The starting design was an antibody Fv against the bacterial conjugal transfer protein TraD, and it sat across a short loop and the helix that follows it. Nothing here was measured: the complexes were predicted, and effects on binding were estimated from their interfaces. Numbering runs sequentially along each chain.

Target: MMHKFELTSRTARKARTRSLIQIGSLAAKSGLLETFGIILGEDLQKSPQMKEPAAALFKGFLVLEKMARSEDVLSLWARHGLAELRKKVT

Starting design: VH: EVQLLESGGGLVQPGGSLRLSCAASGFTFSKSAMSWVRQAPGKGLEWVSAINKKGDSTYYADSVKGRFTISRDNSKNTLYLQMNSLRAEDTAVYYCARSEDTIYSPPDLWGRGTLVTVSS VL: QSVLTQPPSVSAAPGQKVTISCSGSSSNSEDLYISWYQQLPGTAPKLLIYDNNERPSGIPDRFSGSKSGTSATLGITGLQTGDEADYYCGTSNPFVKTTVFGGGTKLTVL

Backbone model:
């Protein structure tokens, strides 16, 4: 049996994990994982074959974060991204 | 009420200099990216320069790079274009234009333009 | 050599439909978003269409846009004499940090 606080914390952790999985799904829909050589089902931290692909992807995220912050493109990319996601609904 | 008003155009000799101004009113200038677009007589639109909303990133067409300098003063709601080493091919109407948030958004507000004539 | 190519002129009678094309010259233009501008004689350009097919507030729905691959199209239905103008397509490329316009199309309403 858990306290009300513990149930709230557990709900928050599950919601956070779901959001992380959804981010992974966006990466897969974009073709990003294939481009970087990420193989789903492999352990990205422990597999020797995934070490370089995962590091390259992380560098890509650093570049993306900087571009999003420095070029003021967030609103523009939200509009364009919604349009691209609609194309993938079939 | 929402408008852009260019000024500072005129006749100048080749090799001369001119400074254009664009006064903004009716919107929050500091939240907009700004650009200059020119149009030679009887010709099409040519993008010249852009500046981000903070004013710390500037962009230029190859045809003007090194000769023109875009700047802004957000406290005065004013965009500027300093034009140096002017050439006959710089003769055009110069428009000031506003884009939402980023220079990569399409300009949704244009000024009336100011004529620059570079002639001997 | 414009990145965006438009026909120099088009014409149609009042009440008819006309289309104006805008073709990109590179494979990367497939991923770009096209805007359209109307320039009435002696006036500044006005935004008609953005993001390939979206209308700003105040633009009547007889103006429409579409894009397929590297080719974009402005459609105008119910032509009026007041539609006589120059029409420009435009696009921005955040990867090379540029903005370009097409050469323009003069619409004549006969």
């Amino acid at each position: 049996m858990m306290h009300k606080f513990e149930l709230t914390s557990r709900t928050a952790r599950k919601a956070r994990t779901r959001s992380l999985i959804q981010i992974g799904s966006l990466a897969a829909k974009s073709g990003l994982l294939e481009t970087f050589g990420i193989i789903l089902g492999e352990d990205l931290q422990k597999s020797p074959q995934m070490k370089e692909p995962a590091a390259a992807l992380f560098k890509g995220f650093l570049v993306l974060e900087k571009m999003a912050r420095s070029e003021d493109v967030l609103s523009l990319w939200a509009r364009h991204g919604l349009a691209e996601l609609r194309k993938k609904v079939t | 009420e929402v408008q852009l008003l260019e000024s500072g155009g005129g006749l100048v000799q080749p090799g001369g200099s001119l400074r254009l101004s664009c006064a903004a009113s009716g919107f929050t200038f500091s939240k907009s990216a700004m650009s200059w677009v020119r149009q030679a007589p009887g010709k099409g639109l040519e993008w010249v320069s852009a500046i981000n909303k903070k004013g710390d990133s500037t962009y230029y067409a190859d045809s003007v790079k090194g000769r023109f300098t875009i700047s802004r003063d957000n406290s005065k709601n004013t965009l500027y274009l300093q034009m140096n080493s002017l050439r006959a091919e710089d003769t055009a109407v110069y428009y000031c234009a506003r884009s939402e948030d980023t220079i990569y958004s399409p300009p949704d507000l244009w000024g009336r333009g100011t004529l620059v004539t570079v002639s001997s | 050599q414009s990145v965006l190519t438009q026909p120099p002129s088009v014409s149609a009678a009042p009440g008819q439909k006309v289309t104006i094309s805008c073709s990109g010259s590179s494979s990367n233009s497939e991923d770009l978003y096209i805007s359209w501008y109307q320039q009435l004689p002696g006036t500044a350009p006005k935004l008609l269409i953005y993001d390939n097919n979206e209308r700003p507030s105040g633009i009547p729905d007889r103006f429409s846009g579409s894009k397929s691959g590297t080719s974009a199209t402005l459609g105008i239905t119910g032509l009026q004499t007041g539609d006589e103008a120059d029409y420009y397509c435009g696009t921005s490329n955040p990867f090379v940090k540029t903005t370009v316009f097409g050469g323009g199309t003069k619409l004549t309403v006969l």

Target Glu71, in the loop, was held by heavy-chain Tyr59, Thr102 and Tyr104 and light-chain Lys97, while heavy-chain Lys53 lay against target Asp72. Along the helix, heavy-chain Asp101 hydrogen-bonded to target Ser75, light-chain Asp51 engaged target Arg79 and His80, and light-chain Tyr33 reached target His80 and Glu84.

The first round replaced three tyrosines, with heavy-chain Y59H and Y104W and light-chain Y33W. Both heavy-chain rings had hydrogen-bonded to target Glu71, and the light-chain ring to target Glu84 and the His80 backbone. The variant ranked better and became the template, the design on which further mutations were made. Light-chain Trp33 covered target His80, Ala83 and Glu84 and hydrogen-bonded to His80, while the new heavy-chain residues only grazed the target. The broader indole may have suited the helix face, though the round did not separate the three effects.

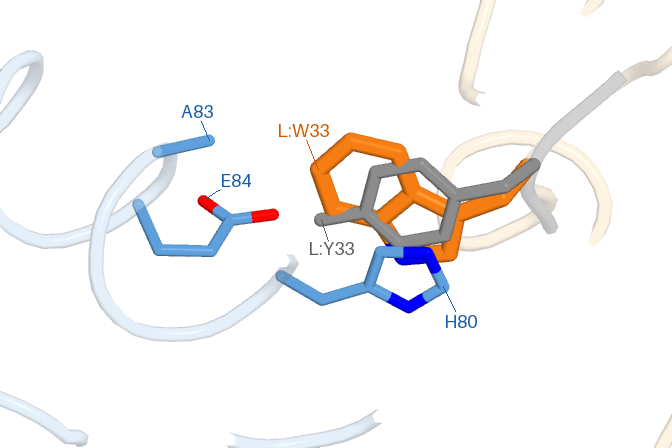
Light-chain Y33W beside target His80, Ala83 and Glu84, with the old side chain gray, the new one orange and target residues blue. The close-ups each come from a single predicted structure, whose polar contacts are dashed; the description keeps to bonds found in a majority of the models.

Round two, light-chain Y50F, removed the hydroxyl from a framework tyrosine that brushed target Arg79. Predicted affinity was essentially unchanged, and the template stayed. Phenylalanine made the same glancing contact, suggesting that the hydroxyl contributed little.

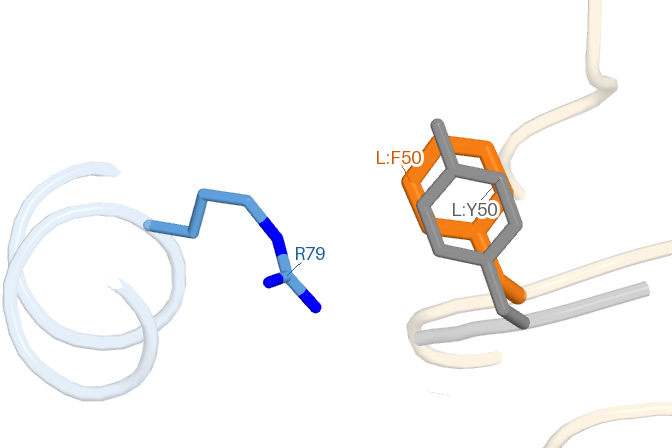
Light-chain Y50F near target Arg79.

In round three, light-chain P94R replaced a CDR-L3 proline resting against target Met67 and Val73. It ranked worse and was dropped. The variant could not be placed reliably, so its contacts were unknown, but a long, positive side chain may have fitted this largely nonpolar patch poorly.

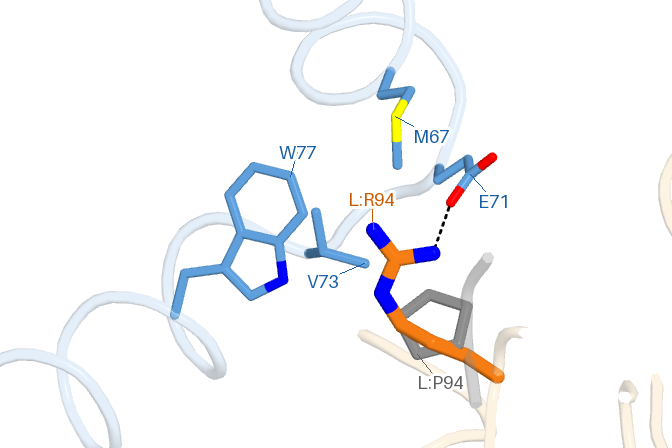
Light-chain P94R with target Met67, Glu71, Val73 and Trp77.

Round four brought heavy-chain N52L to a CDR-H2 position with no consistent target contact. The mutation was predicted to strengthen binding and was kept. Leucine settled against target Glu71, heavy-chain Trp104 gained a hydrogen bond to that glutamate, and light-chain Phe95 met target Trp77, although some other contacts lapsed. The leucine probably supplied packing around the loop that the polar asparagine had not.

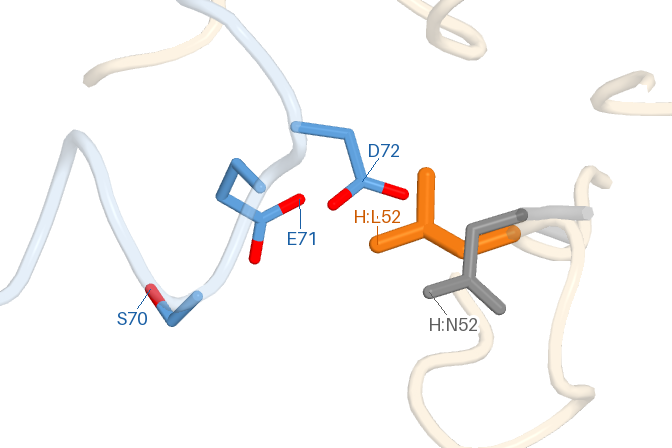
Heavy-chain N52L beside target Ser70, Glu71 and Asp72.

Round five paired heavy-chain T102P with light-chain D51S. The threonine had hydrogen-bonded to the backbone of target Glu71 and lain against Asp72 and Leu76; the aspartate had formed a salt bridge with target Arg79 and a hydrogen bond with His80. Predicted affinity fell sharply, and the template stood. No dependable complex emerged. Proline cannot donate a hydrogen bond and serine has no charge, so either loss could have been responsible.

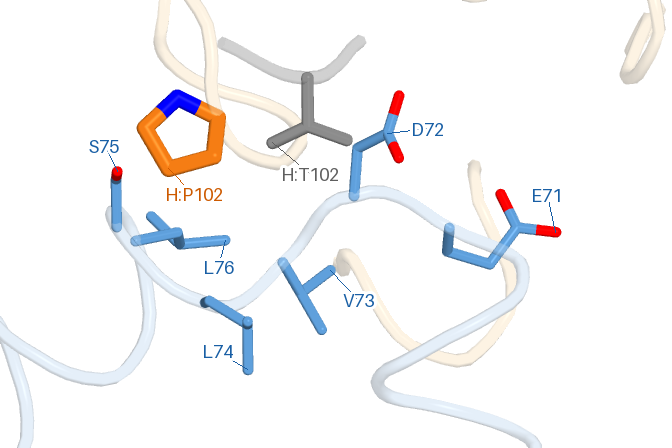
Heavy-chain T102P, overlaid on the template's pose, with target residues Glu71 through Leu76.

Round six combined heavy-chain D101W with light-chain Y50D and D51Q. Both original aspartates had formed salt bridges with target Arg79, which the tyrosine skimmed, and the heavy-chain one also touched target Ser75. The combination ranked far worse and was discarded. Its placement was uncertain. Removing two acidic partners of the arginine was a plausible cause, as was the bulk of tryptophan, and the new aspartate apparently did not compensate.

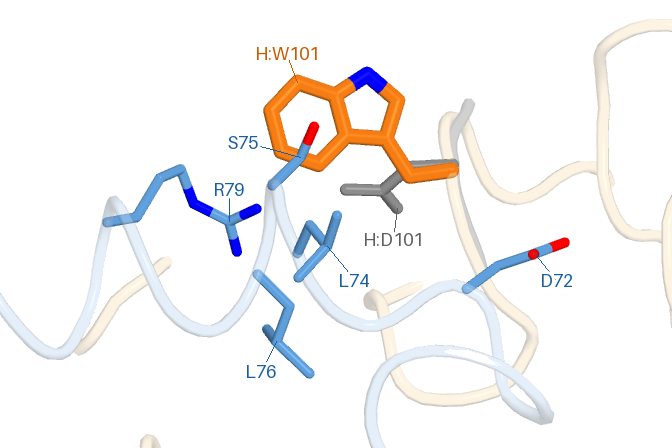
Heavy-chain D101W, overlaid on the template's pose, near target Asp72, Ser75, Leu76 and Arg79.

In round seven, heavy-chain W104L replaced the CDR-H3 indole that hydrogen-bonded to target Glu71. This was predicted to weaken binding greatly, so tryptophan stayed. Leucine leaned on target Leu76 instead, and heavy-chain His59 also lost a hydrogen bond to target Glu71. A new salt bridge from heavy-chain Lys53 to target Asp72 seemed a poor exchange for a large ring and the polar network around the glutamate.

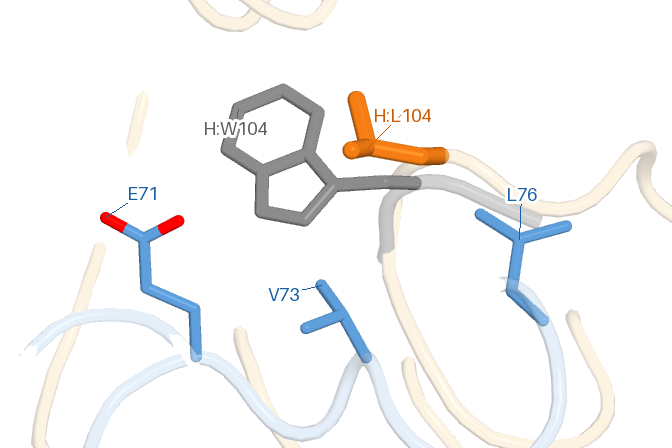
Heavy-chain W104L with target Glu71, Val73 and Leu76.

Round eight tried heavy-chain T102Y alone, at the threonine lying against target Asp72, Leu76 and the Glu71 backbone. It ranked far worse and was set aside. There was no trustworthy pose to inspect, but the site probably lacked room for a ring, and tyrosine's hydroxyl would lie too far out to stand in for threonine's.

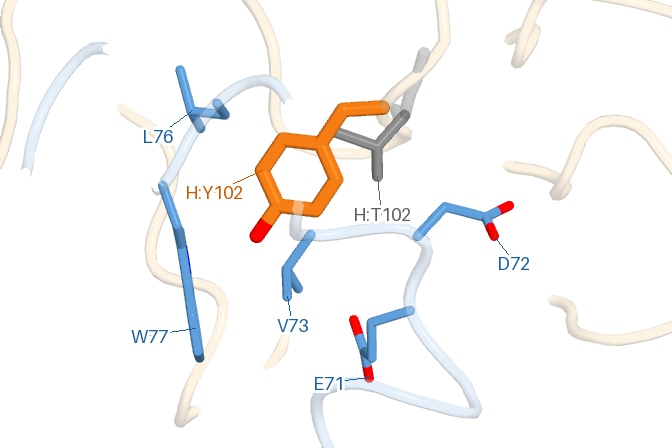
Heavy-chain T102Y among target Glu71, Asp72, Val73, Leu76 and Trp77.

Round nine joined heavy-chain S57K to light-chain P94E. The serine had only brushed target Ser70 and Glu71, and the proline now sat loosely by target Met67, Val73 and Trp77. Predicted affinity rose, and both mutations entered the template. Heavy-chain Lys57 formed a salt bridge with target Glu71 as light-chain Lys97 gave up its own. Light-chain Glu94 lay against all three of the proline's neighbours and hydrogen-bonded to target Trp77. Unlike the arginine tried there, glutamate can accept a bond from an indole NH, though either mutation might have carried the gain.

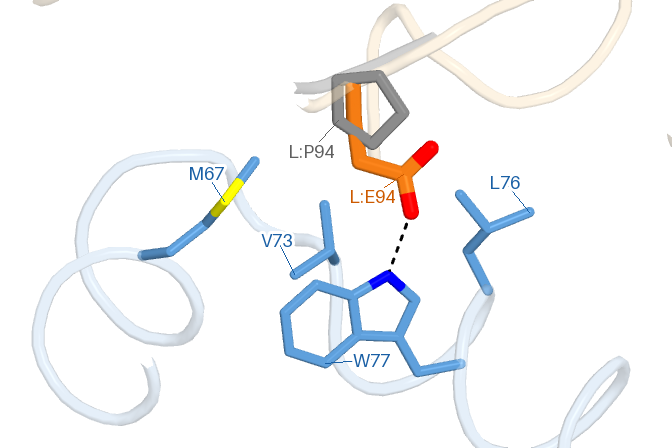
Light-chain P94E with target Met67, Val73, Leu76 and Trp77.

In round ten, heavy-chain D101E lengthened the acid touching target Ser75, and light-chain F95L replaced a ring lying on target Met67 and Trp77. The pair ranked about level with the template and was not adopted. The glutamate only grazed target Asp72 and Ser75, while the leucine retained target Met67. These thinner contacts did not explain the unchanged ranking.

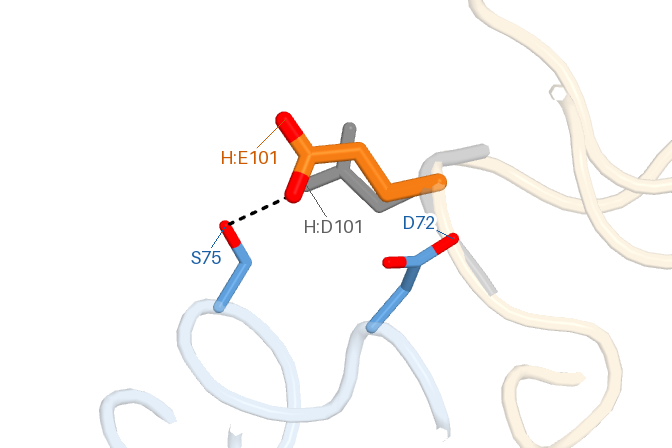
Heavy-chain D101E near target Asp72 and Ser75.

Round eleven restored two starting residues through heavy-chain L52N and light-chain W33Y. The leucine had rested on target Glu71, and the tryptophan across target His80, Ala83 and Glu84. Predicted affinity fell, leaving the template intact. Asparagine scarcely reached target Asp72, tyrosine lost target Ala83, and heavy-chain Lys57, His59 and Thr102 all lost polar bonds to target Glu71. Losing the leucine likely mattered, given round four, but the tryptophan's share remained unresolved.

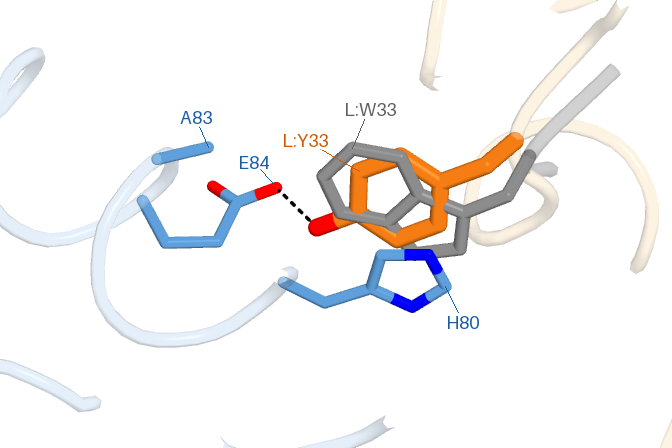
Light-chain W33Y beside target His80, Ala83 and Glu84.

Round twelve, heavy-chain W104Y, put the original tyrosine in place of the indole bonded to target Glu71. It ranked worse and was not kept. Tyrosine preserved that bond and contacted target Val73 and Leu76, but heavy-chain Thr102 left target Leu76 and switched its backbone partner from Glu71 to Asp72. A hydrogen-bonding ring thus seemed preferable to leucine, with tryptophan perhaps best at keeping the nearby threonine seated.

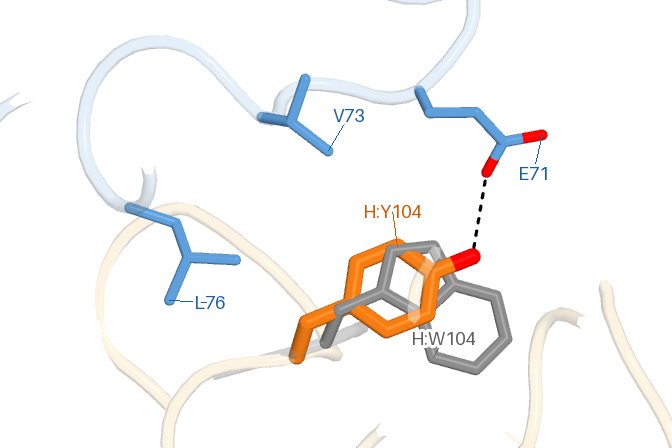
Heavy-chain W104Y with target Glu71, Val73 and Leu76.

Round thirteen introduced heavy-chain T102R and light-chain W33E, changing the threonine at the target Glu71 backbone and the indole over target His80, Ala83 and Glu84. The pair was predicted to weaken binding severely and was dropped. No reliable arrangement was found. Arginine may have crowded the threonine's site, while glutamate would have surrendered the ring's packing and might have repelled target Glu84.

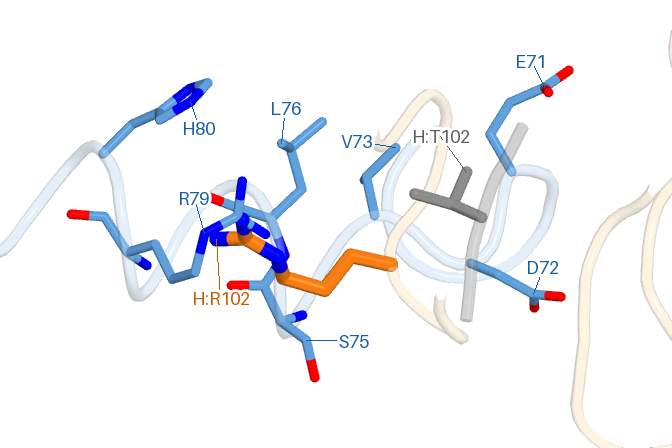
Heavy-chain T102R, overlaid on the template's pose, near target Glu71, Asp72, Ser75, Leu76 and Arg79.

In round fourteen, light-chain E54K reversed a CDR-L2 charge that made no lasting contact with the target. Predicted affinity held roughly steady, and the template was retained. Lysine found no partner either, so the position probably lay outside the working interface.

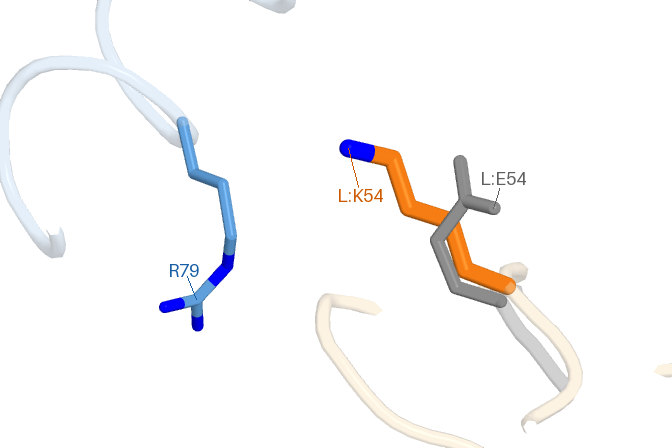
Light-chain E54K, shown with target Arg79.

Round fifteen made heavy-chain I103P, at a CDR-H3 residue that likewise had no regular target contact. The variant ranked better and became the template. Proline itself only skimmed target Glu71, but heavy-chain Leu52 and Lys53 closed onto target Asp72, and heavy-chain His59 onto target Glu71, while light-chain Glu94 slipped off target Met67. The effect was probably indirect, with proline stiffening the backbone between heavy-chain Thr102 and Trp104.

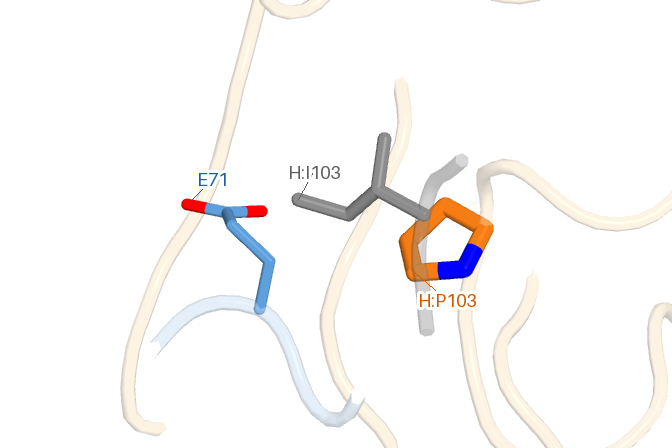
Heavy-chain I103P near target Glu71.

That design was the best of the run, carrying heavy-chain N52L, S57K, Y59H, I103P and Y104W with light-chain Y33W and P94E. It ranked far better than the start, and its interface was predicted with moderate confidence.

Final design: VH: EVQLLESGGGLVQPGGSLRLSCAASGFTFSKSAMSWVRQAPGKGLEWVSAILKKGDKTHYADSVKGRFTISRDNSKNTLYLQMNSLRAEDTAVYYCARSEDTPWSPPDLWGRGTLVTVSS VL: QSVLTQPPSVSAAPGQKVTISCSGSSSNSEDLWISWYQQLPGTAPKLLIYDNNERPSGIPDRFSGSKSGTSATLGITGLQTGDEADYYCGTSNEFVKTTVFGGGTKLTVL

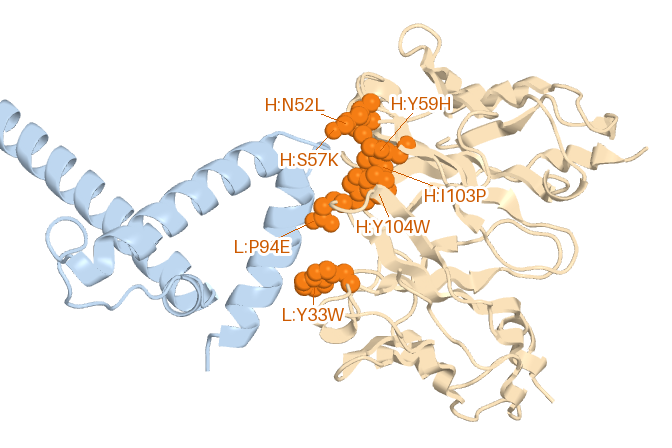
The final complex, with the target pale blue, the binder pale orange and side chains that differ from the start as orange spheres.

Overall, the predictions favored a binder that surrounded target Glu71. That meant nonpolar packing from heavy-chain Leu52, a small hydrogen-bond donor at heavy-chain Thr102, proline next to it and an indole at heavy-chain Trp104. Heavy-chain Lys57 and His59 added a positive charge and a hydrogen bond, though neither was tested alone. Along the helix, the favored designs placed light-chain Asp51 by target Arg79, the broad ring of light-chain Trp33 over target His80 and Ala83, and an acceptor, light-chain Glu94, at target Trp77, preferences that also rested on combined mutations. The changes to avoid were bulk at heavy-chain 102, smaller replacements for heavy-chain Trp104 and arginine at light-chain 94, and probably also proline at heavy-chain 102, an acid at light-chain 33 and removal of the acids facing target Arg79.